# Editing a minibinder against a surface-adhesin protein E-like domain

The target is a surface-adhesin protein E-like domain-containing protein from Pseudomonadota. Its binding site spans the exposed edge of a beta sheet, the adjoining face and nearby loops.

Target sequence: MCKWTCVTVLLALLAGGQALAAEWSPLKIDEHTVREVDKASIARIGPTVMFTARHTFADLNEYKVKRHEAKYLQIQYRANCDSRILAQLATAAYDEKMVLISKLQIQSPQDAPITKGSIDELMLNFVCNGGK

Starting minibinder, 93 residues: MSKYTLKLDFEYDNPDAILEKSGSLDKDDLEKLLEALEEALDYVFEHVKLYLKTSPKFRGKKWKITSVKIDIVVEPGKIKIKVELDLEEIPED

Predicted structure:
């Protein structure tokens, strides 16, 4: 079982480009974090846009769980460009070597209006303007 | 006043999360399993905190957790945890 799942993942990685080459665009950089959106992940159907964002931590100790420190969070979002709402759908935590630590799937995503001046507004404007 | 129920699915990959494969669990196997469960639950609570801090719906607000339901399934090398949280928003002032 795990063997087949591992083989499938390895074959996708060994295909060397089956996965989209991520195009991380930084939207906000401060002393403690970098907030980015993957332009290659942006997928729009009508007013709805799906995309992946990444939160990179400068301080590895902030999100330490025993022997594992999360360096990266990759967050899947759903945005509505007309109503300007945003929901988090899933999160994957990775260590410094990009080894998956854990995955969170939100079974009950909660849409919320973006807050002016927030990173949510930056992300929504970026993805709703085609990644620009 | 505002009440929400969150349903969250976690997967924690841990090569030490070993279930017996060929018979009975001995004491050492049980101890390893309990350590893996503790580690997995630590990840779950850290992720819940991160979700509440980063989610557009919940961040920037104070929340009271009024109930927690946790279902745990242990597989070879993996622990799956389903969490159901009931939340109430605490007014800021």
């Amino acid at each position: 079982m795990c063997k087949w799942t591992c083989v499938t993942v390895l074959l996708a990685l060994l295909a060397g480009g089956q996965a989209l080459a991520a195009e991380w665009s930084p939207l906000k950089i401060d002393e403690h974090t970098v907030r980015e959106v993957d332009k290659a992940s942006i997928a729009r159907i009508g007013p709805t846009v799906m995309f992946t964002a990444r939160h990179t931590f400068a301080d590895l100790n902030e999100y330490k769980v025993k022997r594992h420190e999360a360096k990266y969070l990759q967050i899947q979002y759903r945005a509505n460009c007309d109503s300007r709402i945003l929901a988090q759908l899933a999160t994957a935590a990775y260590d410094e070597k990009m080894v998956l630590i854990s995955k969170l799937q939100i079974q009950s995503p909660q849409d919320a209006p973006i807050t002016k001046g927030s990173i949510d507004e930056l992300m929504l404007n970026f993805v709703c303007n085609g990644g620009k | 006043m505002s009440k929400y129920t969150l349903k969250l699915d976690f997967e924690y990959d841990n090569p030490d999360a070993i279930l017996e494969k060929s018979g009975s669990l001995d004491k050492d196997d049980l101890e390893k399993l309990l350590e893996a469960l503790e580690e997995a639950l630590d990840y779950v609570f850290e992720h819940v905190k991160l979700y509440l801090k980063t989610s557009p719906k919940f961040r920037g607000k104070k929340w009271k957790i009024t109930s927690v339901k946790i279902d745990i399934v242990v597989e070879p090398g993996k622990i799956k945890i389903k969490v159901e949280l009931d939340l109430e928003e605490i007014p800021e002032d």

The binder's first strand pairs with target residues K103 to Q107. Its first helix runs from target K66 and R67 across to Q88, and the following loop reaches target L86 and D120.

All structures and effects of edits here are computed predictions, not measurements. Each mutant is made from, and compared with, the parent: the best binder so far.

1. How do E11Y and Y51L look for binding? Unremarkable: predicted binding is about the same, so the parent stays. Binder position 11 keeps its backbone hydrogen bond to target K103 but trades the salt bridge for contact with Q105. On the helix, L51 still meets target I106 but no longer Q88 or L104.

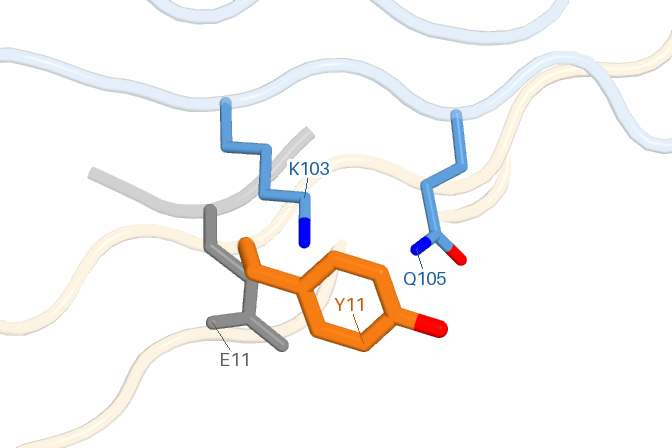
E11Y, with the old side chain in gray, the new in orange, and target K103 and Q105 in blue. Each close-up shows one of several predicted models, with close polar atoms joined by dashes; only those that persist from model to model count as bonds in the text.

2. Does E11W bind better or worse than the parent? Neither, by prediction, and it is not kept. Tryptophan rests against target K103 without the salt bridge or backbone hydrogen bond, suggesting that neither is essential here.

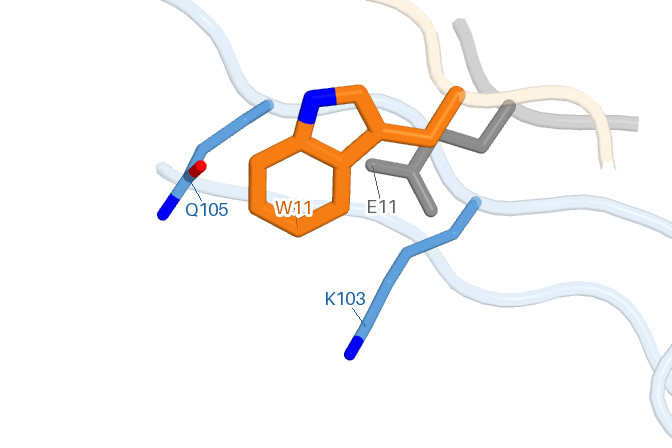
E11W beside target K103 and Q105.

3. Gain, loss or no change from L8W with D9W? A large predicted loss. In the parent's strand, L8 lies against target L104 and I106, while D9 hydrogen-bonds to target Q105 and Q107. The mutant cannot be placed reliably; two bulky rings may disrupt the strand pairing.

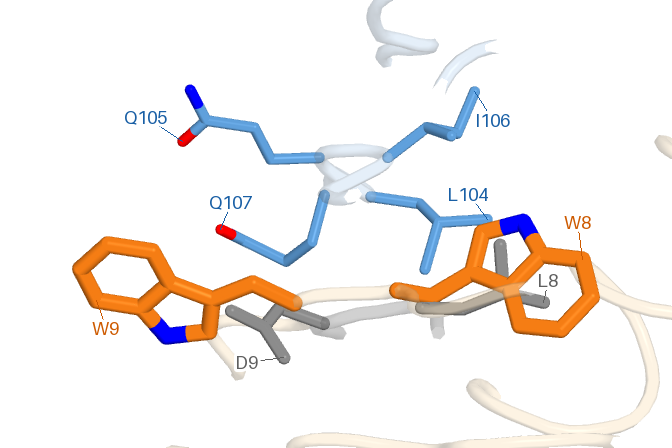
L8W and D9W along target L104 to Q107.

4. Does P56Y tend to improve or spoil binding? It is predicted to spoil it badly. The binder's loop proline nestles against target Y77, L86 and D120. No dependable pose emerges with tyrosine, perhaps because the loop needs proline's compact, rigid ring.

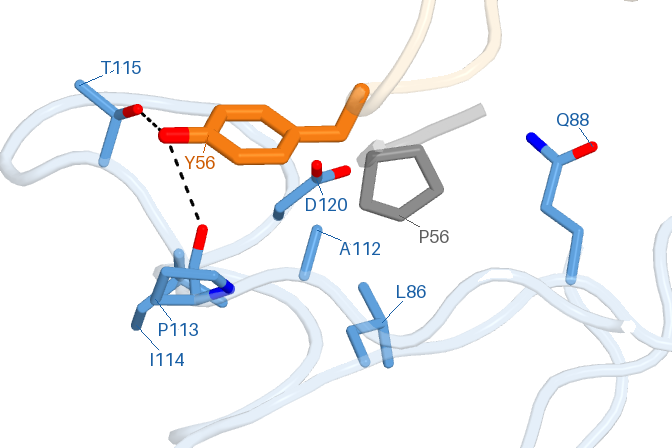
P56Y near target L86, Q88, A112 and D120.

5. How does F10K affect recognition of the target? Predicted recognition suffers. F10, on the binder's strand, touches target L104. The mutant's placement is uncertain, but a charged lysine is plausibly a poor neighbor for that leucine.

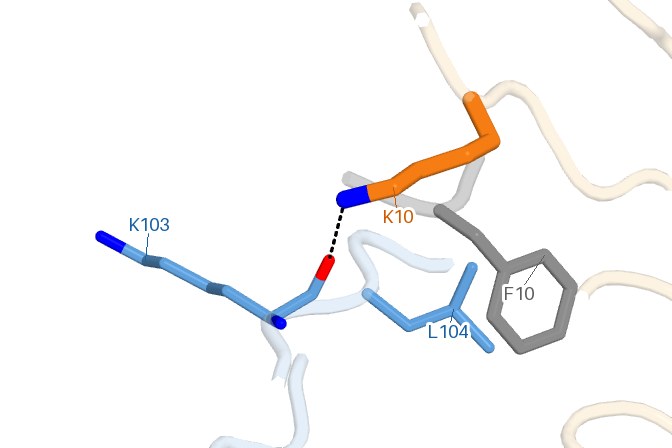
F10K beside target K103 and L104.

6. Does the mutant with Y43F and L50F lose or gain affinity? It gains a great deal of predicted affinity and becomes the parent. On the binder's helix, F43 keeps target V65, H68 and I101 and adds Y63 and S102. Binder F50 leaves target Y63, keeps L73 and reaches H55, I75 and T91, while binder Y12 gains a hydrogen bond to target H68. Fuller packing on this largely nonpolar face is a likely reason, though neither edit can be credited alone.

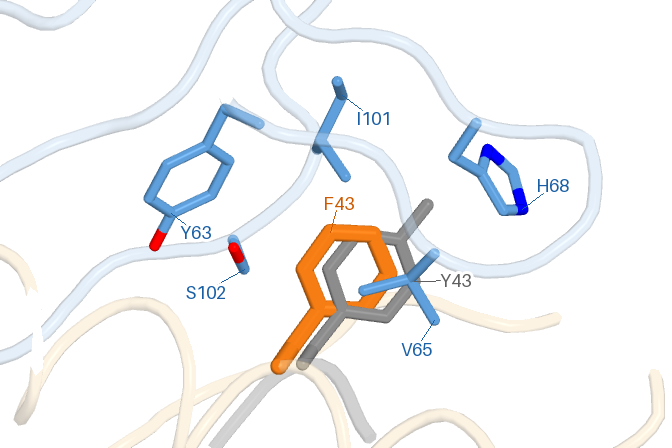
Y43F among target Y63, V65, H68, I101 and S102.

7. How do E11D, E38D and R59Y look for binding? Poor; predicted binding deteriorates. The shorter D11 loses the salt bridge to target K103, while the helix's D38 keeps its bridge to target K66. In the loop, Y59 gives up arginine's links to target D120 and S118. Since losing the K103 bridge was tolerated earlier, R59Y is a reasonable suspect.

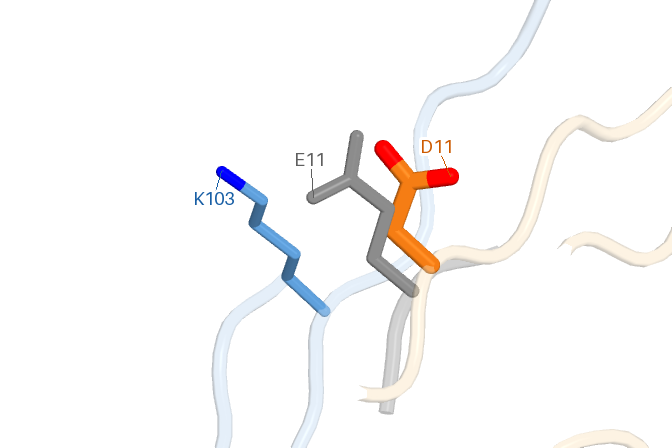
E11D beside target K103.

8. Would Y51P bind better or worse than the parent? Worse; modelled binding drops. Tyrosine's contacts with target Q88 and I106 give way to one with L104, and binder Y12 loses its hydrogen bond to target H68. Proline lacks a backbone NH and may distort the helix.

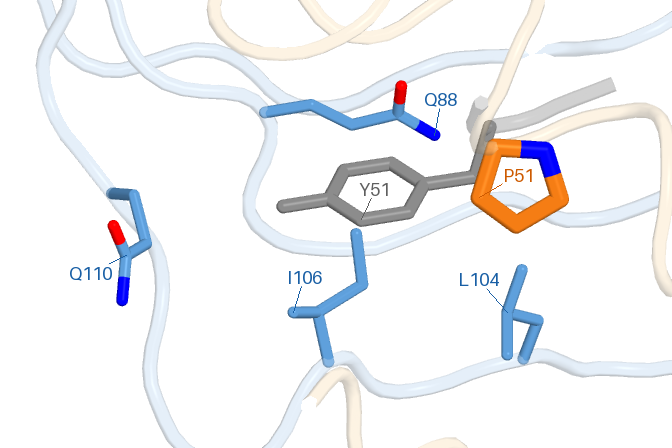
Y51P near target Q88, L104, I106 and Q110.

9. Gain, loss or no change from E11N with Y51R? A heavy predicted loss, with no trustworthy pose. Binder position 11, facing target K103, has accepted other side chains, so the likelier problem is a charge replacing the ring beside target Q88 and I106.

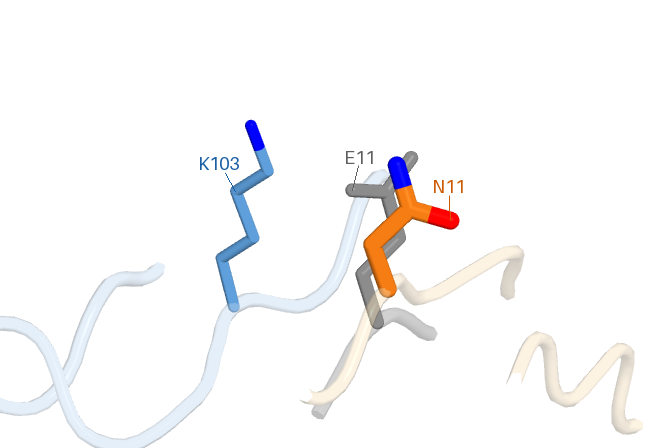
E11N beside target K103, with the mutant laid onto the parent's pose.

10. Do E35Y, F50T and P56Y improve or spoil binding? They spoil predicted binding severely and leave the pose uncertain. E35, on the binder's helix, has no steady partner. Threonine is probably too small to cover target H55, L73, I75 and T91 as phenylalanine does, and P56Y was already damaging alone.

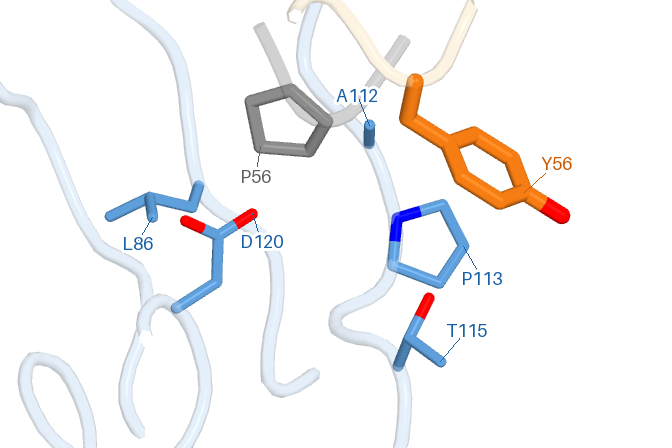
P56Y near target L86, A112, P113 and D120.

11. What does S55V do to recognition? Computed recognition suffers greatly. The binder's loop serine only grazes target Q88, whereas valine presses against it. Binder P56 and K57 lose contact with target L86 and A112, respectively, suggesting that the branched side chain displaces the loop.

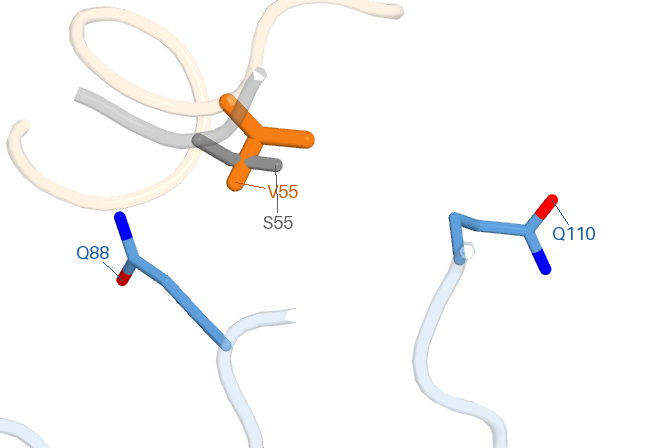
S55V beside target Q88 and Q110.

12. Does L8A lose or gain affinity? It gains predicted affinity and becomes the parent. Alanine still touches target L104 and I106, and binder Y4 now hydrogen-bonds to target Q110 and the backbone of S108. The smaller side chain may let this end of the strand settle closer.

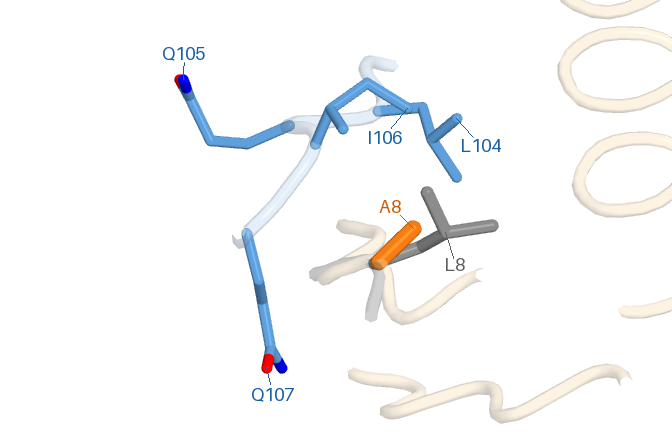
L8A along target L104 to Q107.

13. How do Y4T, Y12N and H47N look for binding? Very poor; predicted binding falls sharply. On the strand, T4 keeps only a hydrogen bond to target Q110, and N12 loses the one to target H68. On the helix, N47 still bonds to target Y63 and S102 but loses histidine's contacts with T91, A92 and K103. Three rings go at once, so the blame cannot be divided.

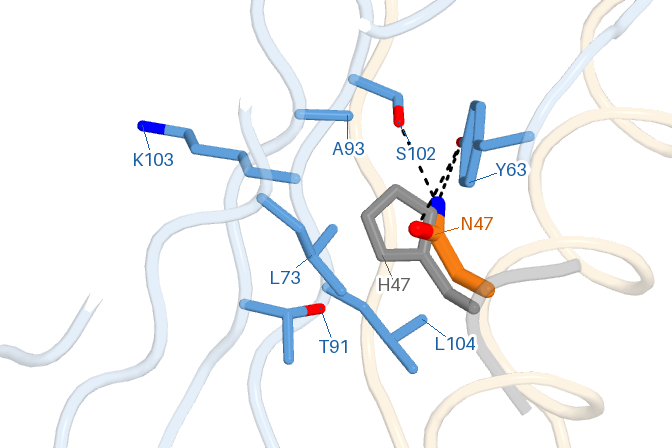
H47N among target Y63, T91, S102, K103 and L104.

14. Is D42M a better or worse binder than the parent? Neither; it is predicted to be about the same and is not kept. At this helix position, methionine retains contact with target V65 and adds K66, but the extra contact brings no clear benefit.

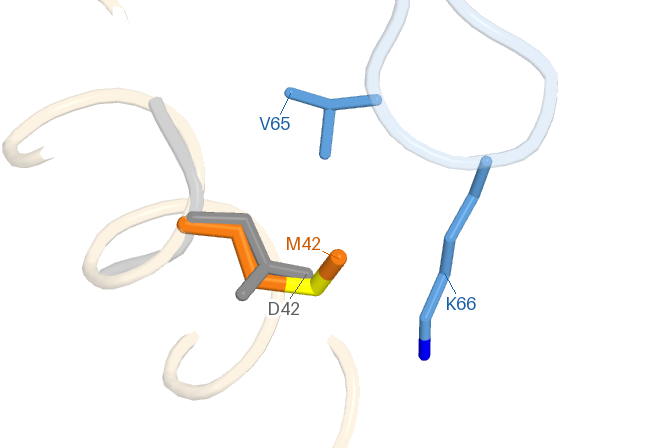
D42M beside target V65 and K66.

15. Gain, loss or no change from Y12F? A large computed loss. Without its hydroxyl, the ring cannot hydrogen-bond to target H68 and shifts from target I101 to S102. Binder Y4, A8 and F10 also lose contacts, so the hydroxyl probably helps position the whole strand.

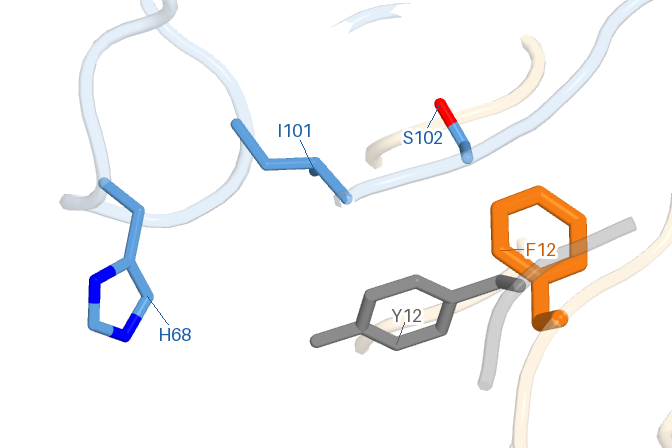
Y12F near target H68, I101 and S102.

16. Does S55Y tend to improve or spoil binding? It is expected to spoil it badly. Where serine just brushes target Q88, tyrosine hydrogen-bonds to the target backbone at Q110, D111 and A112. However, binder Y4 loses its hydrogen bonds and P56 leaves target L86. As with valine, added bulk seems to cost the neighbors their contacts.

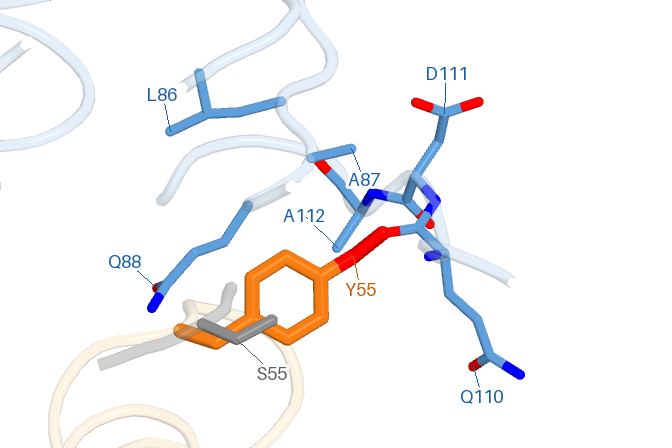
S55Y among target L86 to Q88 and Q110 to A112.

17. How do F10L, D13N and E46M affect recognition? Predicted recognition improves, and all three are kept. On the strand, L10 retains target L104, while N13 hydrogen-bonds to the target backbone at L100 and I101. On the helix, M46 touches target Y63 as glutamate did, and K53 gains a salt bridge to target E62. Longer strand pairing is a plausible reason, but no edit is tested alone.

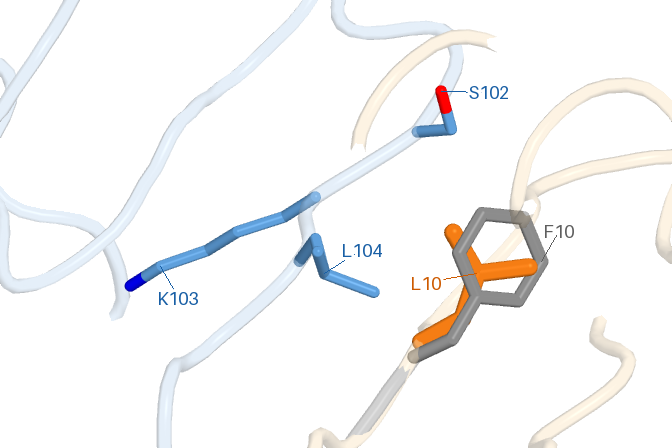
F10L beside target S102, K103 and L104.

The best design carries L8A, F10L, D13N, Y43F, E46M and L50F, and is predicted to bind far better than the start.

Final sequence: MSKYTLKADLEYNNPDAILEKSGSLDKDDLEKLLEALEEALDFVFMHVKFYLKTSPKFRGKKWKITSVKIDIVVEPGKIKIKVELDLEEIPED

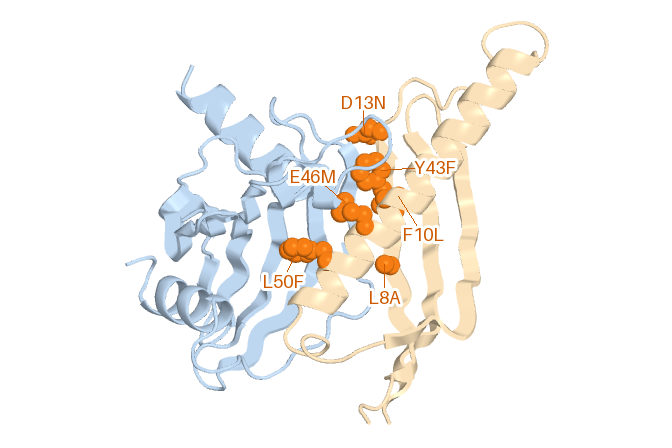
The final complex, with the target in pale blue, the binder in pale orange and the changed side chains as orange spheres.

The predictions favor a binder strand that pairs, through positions 7, 9, 11 and 13, with target I101 to Q107. They prefer a small side chain at binder position 8, a nonpolar one at 10 and tyrosine at 12 to reach target H68, with binder Y4 apparently securing the other end.

On the binder's helix, they favor the rings of F43, H47, F50 and Y51 against the target's sheet and neighboring loop. In the binder's loop, they favor a small serine at 55, proline at 56 and probably arginine at 59, opposite target D120.

Binder positions 11 and 42 appear to tolerate some variety. The changes to avoid are positive charge at 10 and probably 51, proline at 51, paired bulky rings at 8 and 9, and extra bulk at 55 or 56, even when the larger side chain makes new contacts of its own.